Side-chain replacements in a minibinder against an archaeal iron-sulfur flavoprotein

Target, an iron-sulfur flavoprotein from Archaea: MAKKILIISTSLRKDSNSEILAHEFEKGAKEAGNEVEFVSLKGKRIAFCNGCGMCQKTGRCNIRDDANAIVDKMARSEVIVWAAPIYYYEMPGQMKTLIDRANCLFCTENAIRETYVLMTCSDESQTAVDGPLKGVSGWVRCLQGVELKGHVCATSTTEPNTVLESPAFMQAYNLGKSIE

Starting binder: GKEERAFLAFLMSMFLTYGSRLGVDPNSDEQIIAKIRRVISKQASEASPERVEELVSRFLAFVAANGVDKRKLFNN

This is the structural model for those sequences.
């Protein structure tokens, strides 16, 4: 059955390897007949969560910036796809900042059921993705009925556009196409 | 077979979309062929060098059969 998919590209770099993976996932997912929305964090203003807890009372964060529009899209999407570079063997700070700002998802009805992760790193080892995956799994466990369904990690992608030469490029396409 | 043809079509689509980013002089047949070989070698990492050369040759034939000038793969 066709699904609503939101791809969140968290890289702030021009010519981002993780963003290329995200676009290739998007291509595969659209070809499988899904409804796909693509959001980039470039140019977005997303302030840190201040820990006030108001979102748990009102169902919505009271900080007025670009985060709420993205979180609204998340809430109506069945599939969330995170695309990110790996920084210091973790998710990048801007990705985590958005996750923190999405705290209303714990206490409100939402459509989210599946999550996918697309990541790039300069390290040669696939174990570079272990930290970010543990972090995303933690977020997923906090949401009711959500499963981390798969991931792609492109290793050895130090230079811009080098993901185009990686097996991860086709793997991202195939993973997107597998959603039905 | 079908899987090889799908792989070749995937590669052609990738080059037509992104090929200008790969730093290849589109007027140099040597650079064009070298880049195609490199990408095939990396994406088909289990393939022997002989199989890689076969795939390069079949890819170039596939591109020509689709009416695409190989220079357009890297000038887009």
């Amino acid at each position: 059955m066709a699904k609503k998919i939101l791809i969140i590209s968290t890289s702030l770099r021009k010519d981002s390897n993780s963003e290329i993976l995200a676009h290739e996932f998007e291509k595969g997912a659209k070809e499988a007949g899904n409804e796909v929305e693509f959001v980039s964090l470039k140019g977005k203003r997303i302030a840190f969560c201040n820990g006030c807890g108001m979102c748990q009372k009102t169902g919505r964060c009271n900080i007025r910036d670009d985060a709420n529009a993205i979180v609204d899209k998340m809430a109506r999407s069945e599939v969330i796809v995170w695309a990110a570079p790996i920084y210091y063997y973790e998710m990048p700070g801007q990705m985590k900042t958005l996750i923190d700002r999405a705290n209303c998802l714990f206490c409100t009805e939402n459509a989210i059921r599946e999550t996918y992760v697309l990541m790039t790193c300069s390290d040669e080892s696939q174990t570079a993705v272990d930290g970010p995956l543990k972090g995303v799994s933690g977020w997923v466990r906090c949401l009711q009925g959500v499963e981390l369904k798969g991931h792609v990690c492109a290793t050895s992608t130090t230079e811009p556009n080098t993901v185009l030469e990686s097996p991860a490029f086709m793997q991202a396409y195939n993973l997107g196409k597998s959603i039905e | 077979g079908k899987e090889e043809r799908a792989f070749l079509a995937f590669l052609m689509s990738m080059f037509l979309t992104y090929g200008s980013r790969l730093g290849v002089d589109p007027n140099s047949d040597e650079q064009i062929i070298a880049k195609i070989r490199r990408v095939i070698s990396k994406q088909a990492s289990e393939a022997s060098p002989e199989r890689v050369e076969e795939l390069v040759s079949r890819f170039l034939a596939f591109v020509a059969a689709n009416g695409v000038d190989k220079r357009k793969l890297f000038n887009n």

All structures were computed, and each binding outcome was a prediction drawn from the modelled interface, not a measurement.

(1) The starting binder, as first parent, received tyrosine in place of Phe10 and alanine in place of Ser13. Phe10 had rested against target Phe169, Met170 and Tyr173, and Ser13 had hydrogen-bonded to target Lys27. The prediction flagged a possible affinity loss. The mutant could not be placed reliably on the target, so contacts offered no explanation, although alanine cannot supply the serine's hydrogen bond.

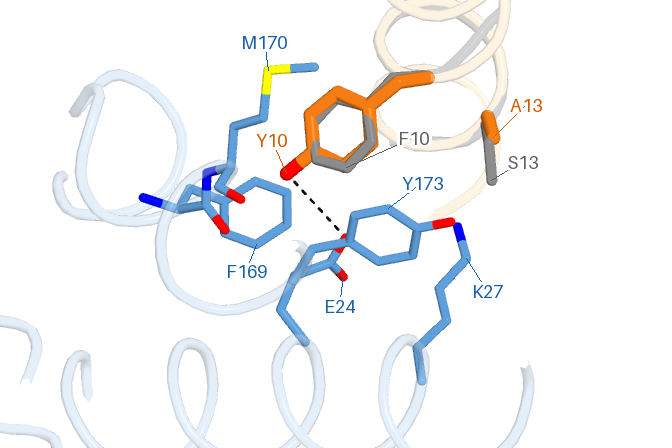
Tyrosine in place of Phe10 and alanine in place of Ser13 (old side chains gray, new orange), with target Lys27, Phe169, Met170 and Tyr173 (blue). The close-ups each come from a single predicted structure, whose polar contacts are dashed; some don't hold up in repeat predictions, and the text doesn't count them.

(2) Tyrosine was put in place of Arg38, which had formed a salt bridge from the binder's second helix to target Glu165. The mutant showed about the same predicted binding, and the parent was kept. Tyr38 and binder Leu22 lay against Glu165, perhaps offsetting the salt bridges lost from both Arg38 and binder Lys42.

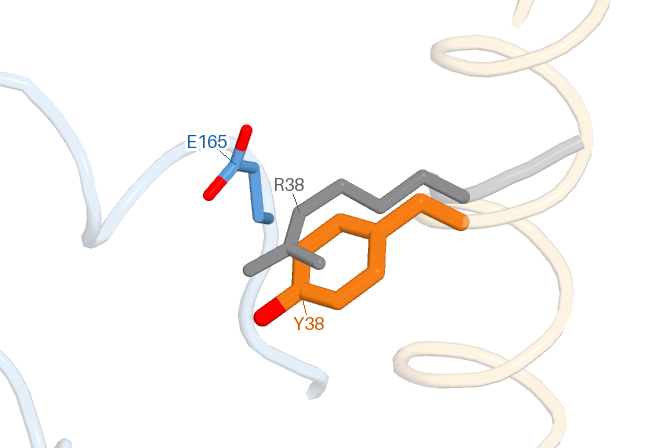
Tyrosine in place of Arg38, with target Glu165.

(3) Lysine in place of Arg38 altered the same partner of target Glu165. Carrying it, the binder was expected to attach about as firmly, and the parent stood. Lys38 retained the salt bridge, suggesting that either positive side chain served.

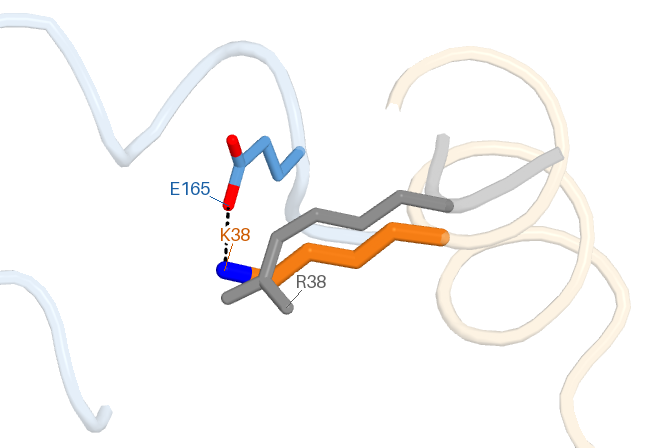
Lysine in place of Arg38, with target Glu165.

(4) The first helix received leucine in place of Phe7 and tyrosine in place of Phe10. Both phenylalanines had touched target Met170, and Phe10 also Phe169 and Tyr173. Predicted binding stayed roughly level, and neither replacement was kept. Leu7 only grazed Met170, while Tyr10 added hydrogen bonds to target Glu24 and the Phe169 backbone. A loss and a gain may have cancelled.

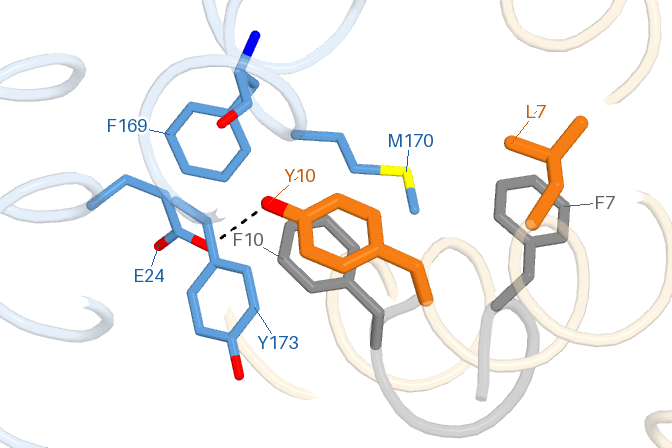
Leucine in place of Phe7 and tyrosine in place of Phe10, with target Glu24, Phe169, Met170 and Tyr173.

(5) Tryptophan in place of Leu22 was combined with alanine in place of Arg38, changing the partners of target Leu164 and Glu165, respectively. A large possible loss of affinity was predicted. No dependable bound arrangement emerged, leaving tryptophan's bulk and the missing salt bridge as unconfirmed causes.

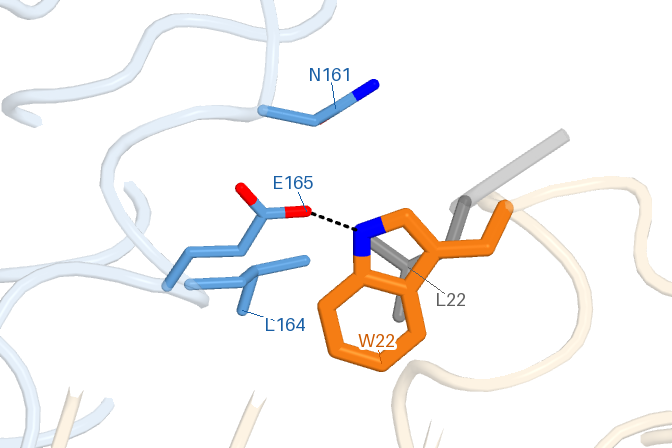
Tryptophan in place of Leu22, with target Asn161, Leu164 and Glu165.

(6) This mutant had serine in place of Met14 and phenylalanine in place of Leu22. Both original residues had contacted target Leu164, and Met14 also Phe169. The mutant showed reduced predicted binding. Ser14 reached only Phe169, while Phe22 touched target Leu164 and Glu165. The small, polar serine may have left Leu164 less covered, but neither replacement was tested alone.

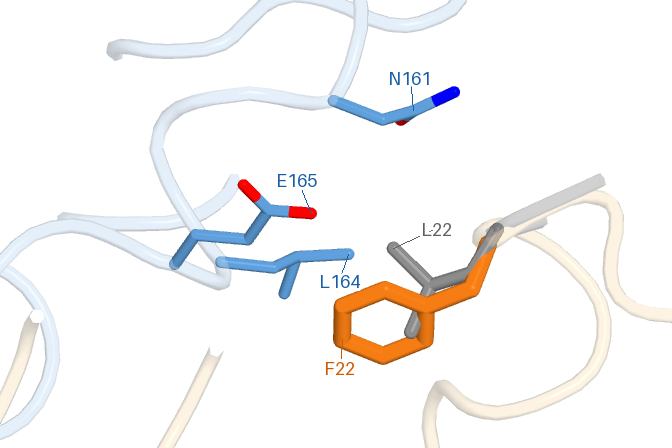
Phenylalanine in place of Leu22, with target Asn161, Leu164 and Glu165.

(7) Lysine in place of Leu22, a neighbour of target Leu164, accompanied tyrosine in place of Arg38, a partner of target Glu165. With both, the binder was expected to attach far less firmly. Its position on the target was uncertain. Because Tyr38 alone had been neutral, the likely cause was a charge where leucine had made a nonpolar contact.

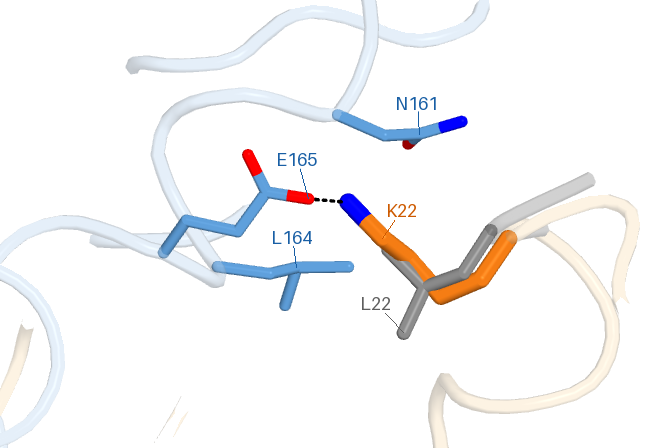
Lysine in place of Leu22, with target Asn161, Leu164 and Glu165.

(8) Tyrosine in place of Arg38 was paired with histidine in place of Gln43. Arg38 had bridged to target Glu165, and Gln43 had hydrogen-bonded to the backbone of target Leu164. Predicted binding went up, and this mutant became the parent. His43 kept the backbone bond and also met target Phe169, while Tyr38 lay against Glu165. Comparison with mutant 2 pointed to histidine, whose ring probably added packing without sacrificing polarity.

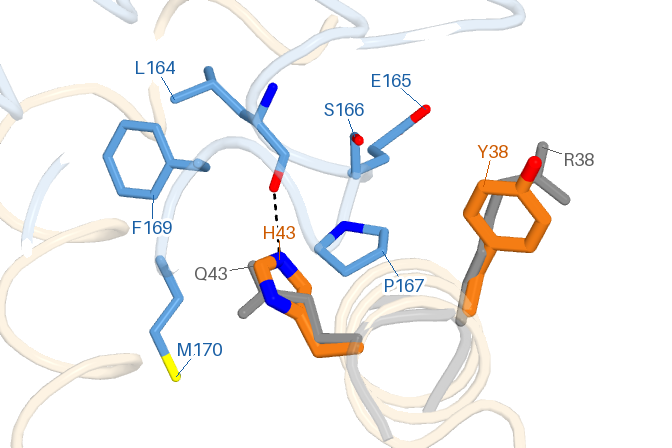
Tyrosine in place of Arg38 and histidine in place of Gln43, with target Leu164, Glu165 and Phe169.

(9) The new parent received aspartate in place of Ser13 and arginine in place of Lys42. Ser13 had hydrogen-bonded to target Lys27, whereas Lys42 had only brushed target Glu165 and Pro167. The prediction flagged a possible affinity gain, and both replacements were carried forward. Asp13 formed a salt bridge with Lys27, and Arg42 lay along target Ser166 and Pro167, although binder His43 lost its bond to target Leu164. Charge pairing, added packing or both may have helped.

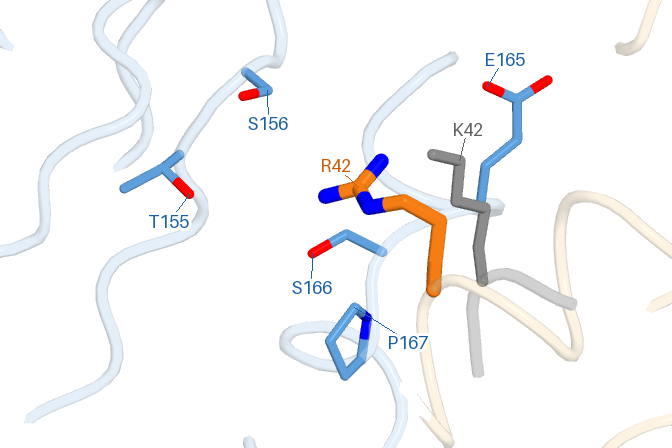
Arginine in place of Lys42, with target Glu165, Ser166 and Pro167.

(10) Histidine was put in place of Phe10, which had sat against target Phe169, Met170 and Tyr173. The mutant showed improved predicted binding and became the parent. His10 stayed against Met170 and Tyr173 and hydrogen-bonded to target Glu24. Binder Leu11, Tyr18 and Arg21 picked up contacts with target Met170, Ile20 and Asp15, respectively. Tyr10 had also reached Glu24 in mutant 4 without a net gain, so the smaller ring may have mattered too, by letting the helix settle differently.

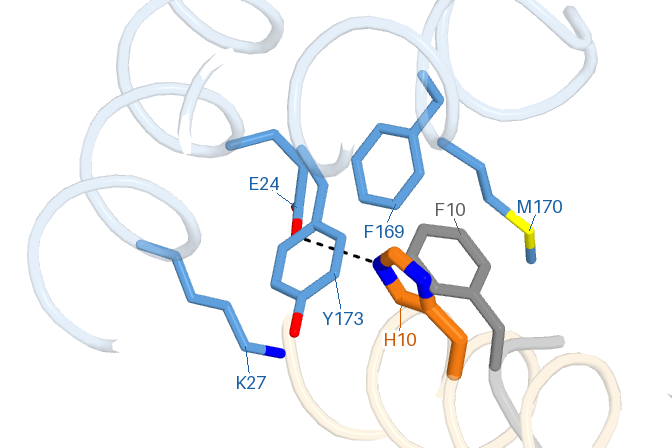
Histidine in place of Phe10, with target Glu24, Phe169, Met170 and Tyr173.

(11) Leucine in place of Phe7, a contact of target Met170, was next tested alone. Carrying it, the binder was expected to attach far less firmly. Leu7 scarcely reached Met170, and the contacts just gained by binder Leu11, Tyr18 and Arg21 disappeared. The phenyl ring probably supported this parent's seating. That need seemed to depend on context, since Leu7 had been tolerated beside Tyr10 in mutant 4.

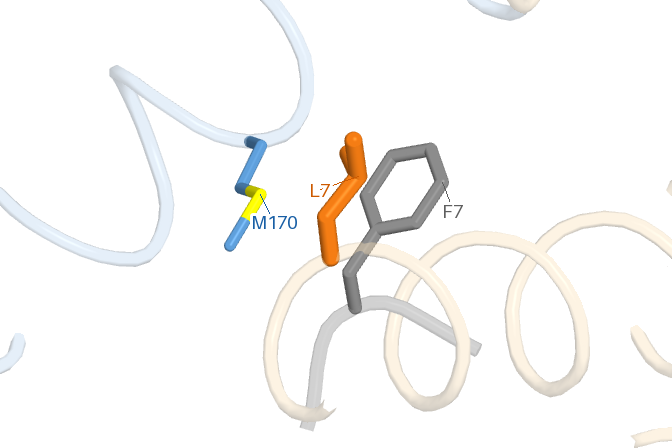
Leucine in place of Phe7, with target Met170.

(12) Tyrosine in place of Phe7 and glutamate in place of Tyr38 changed residues lying against target Met170 and Glu165, respectively. Predicted binding fell sharply. Tyr7 found no lasting contact, and Glu38 brought a negative charge close to Glu165. Lost packing and repulsion were both plausible causes and could not be separated.

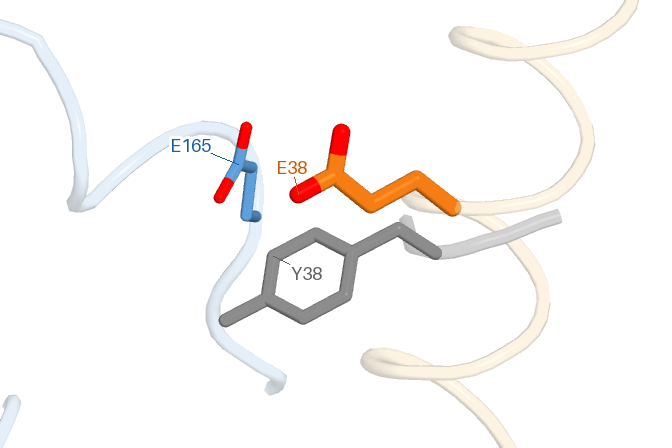
Glutamate in place of Tyr38, with target Glu165.

(13) This mutant had isoleucine in place of His10 and serine in place of Arg21. His10 had engaged target Glu24, Met170 and Tyr173, and Arg21 had bridged to target Asp15 and hydrogen-bonded to Asn161. The prediction flagged a large possible affinity loss. Ile10 touched target Phe169, Met170 and Tyr173, and Ser21 still bonded to Asn161. The missing links to the target's acidic Glu24 and Asp15 may each have contributed.

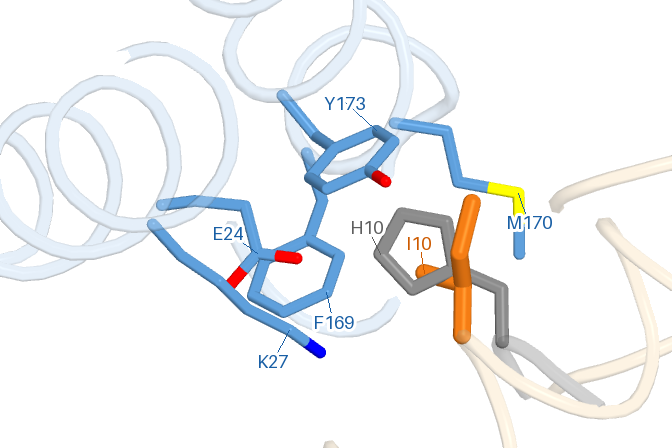
Isoleucine in place of His10, with target Glu24, Phe169, Met170 and Tyr173.

(14) Methionine was put in place of Arg21, the partner of target Asp15 and Asn161. The mutant showed greatly reduced predicted binding. Met21 touched Asn161 but made neither the salt bridge nor the hydrogen bond, and binder Tyr18 and His43 also lost contacts. A long side chain apparently could not substitute for arginine's charged, hydrogen-bonding tip.

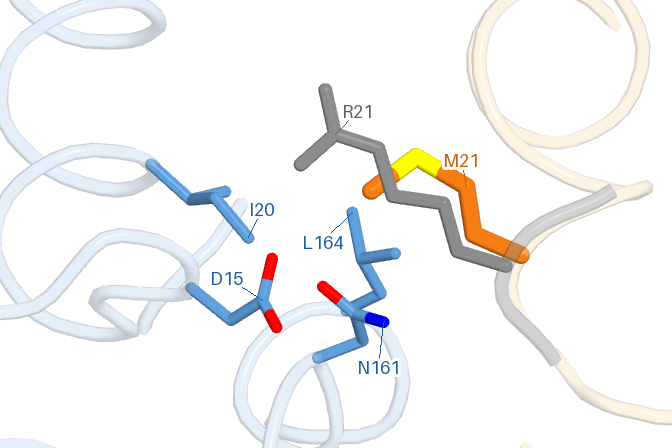
Methionine in place of Arg21, with target Asp15 and Asn161.

(15) Tyrosine in place of Phe7 was combined with aspartate in place of Leu11. Both original residues had leaned on target Met170. With these replacements, the binder was expected to attach much less firmly. The new residues made only glancing contact with Met170, and binder His43 lost its packing against target Glu165, Ser166 and Met170. Polar groups probably suited the methionine's surroundings poorly, though each replacement's share was unknown.

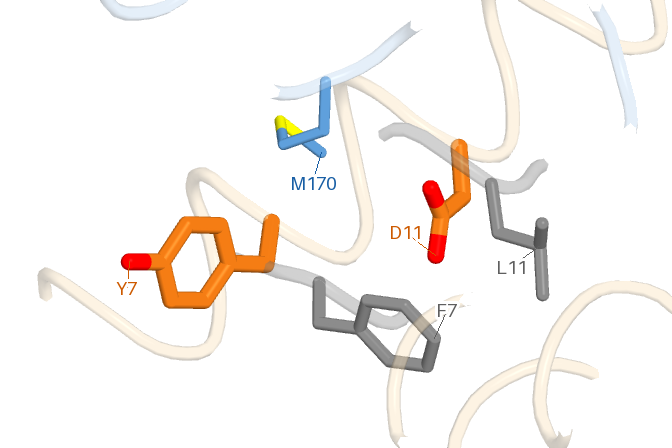
Tyrosine in place of Phe7 and aspartate in place of Leu11, with target Met170.

(16) The parent received tyrosine in place of Met14 and glutamine in place of Val39. Met14 had covered target Leu164 and Phe169, while Val39 had only skimmed target Leu164 and Glu165. Predicted binding dropped steeply. Tyr14 hydrogen-bonded to the Leu164 backbone and Gln39 to Glu165, but binder Phe7 and Leu11 left target Met170, and binder His10 lost target Glu24. The larger side chains may have displaced the first helix, costing more than the new bonds returned.

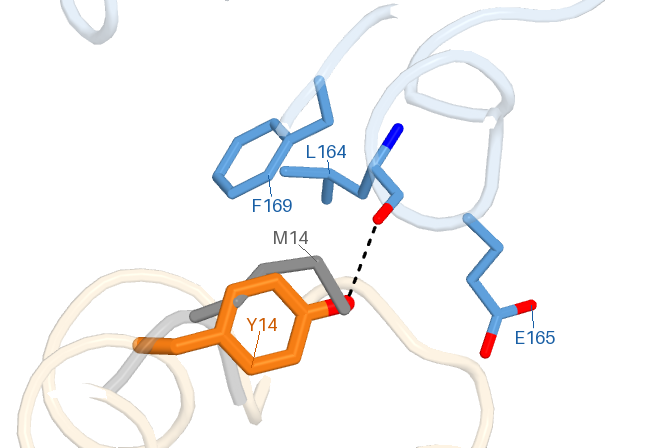
Tyrosine in place of Met14, with target Leu164, Glu165 and Phe169.

(17) Glutamate was put in place of Lys35, which had formed a salt bridge with target Glu165. A possible loss of affinity was predicted. Glu35 still touched Glu165, now with a like charge, and binder Arg21 lost its bonds to target Asp15 and Asn161. Turning attraction into repulsion was the likely cause.

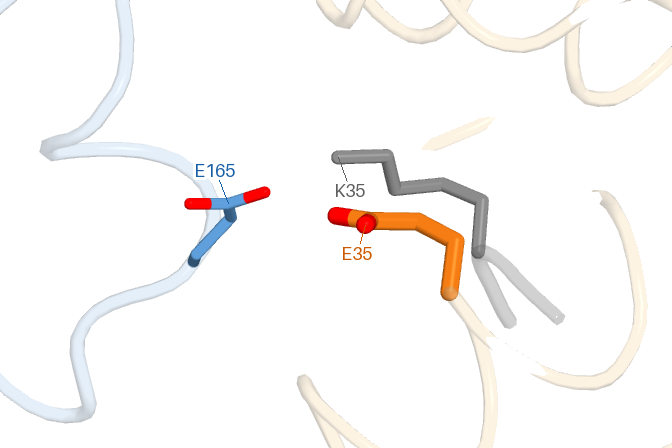
Glutamate in place of Lys35, with target Glu165.

The best design overall was mutant 10, which carried His10, Asp13, Tyr38, Arg42 and His43. Its interface was modelled with confidence, and its predicted binding far exceeded that of the starting binder.

Final binder: GKEERAFLAHLMDMFLTYGSRLGVDPNSDEQIIAKIRYVISRHASEASPERVEELVSRFLAFVAANGVDKRKLFNN

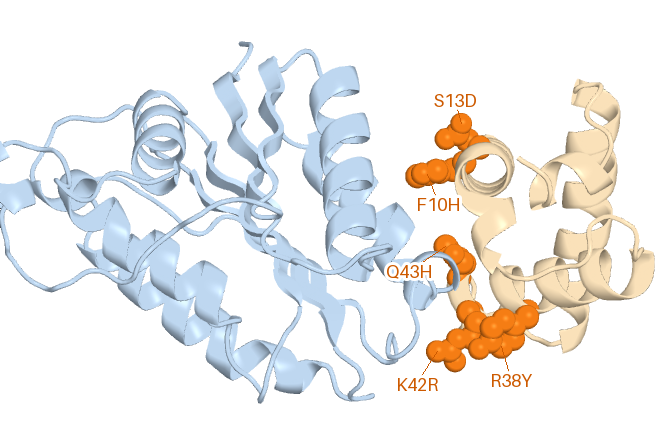
The final complex, with the target pale blue, the binder pale orange and the side chains that differ from the start as orange spheres.

The predictions favored a nonpolar core bordered by matched polar groups. On the binder's first helix, Phe7 and Leu11 covered target Met170, while Met14, Tyr18 and Leu22 together covered target Leu164, Phe169 and Ile20. Around them, the preferred binder residues were a compact polar ring at position 10 for target Glu24, and arginine at 21 for target Asp15 and Asn161. An acid at 13, facing target Lys27, was favored jointly with arginine at 42. On the second helix, the predictions favored histidine at 43, against the target stretch from Leu164 to Met170, and a positive charge at 35 for target Glu165. Position 38 accepted arginine, lysine or tyrosine.

The predictions argued against acids near target Glu165, an uncharged residue at binder position 21, and shrinking Phe7 once His10 was present. On the weaker evidence of paired replacements, they also disfavored polar groups at binder positions 7 and 11, a much smaller or bulkier residue at 14, and bulk or charge at 22.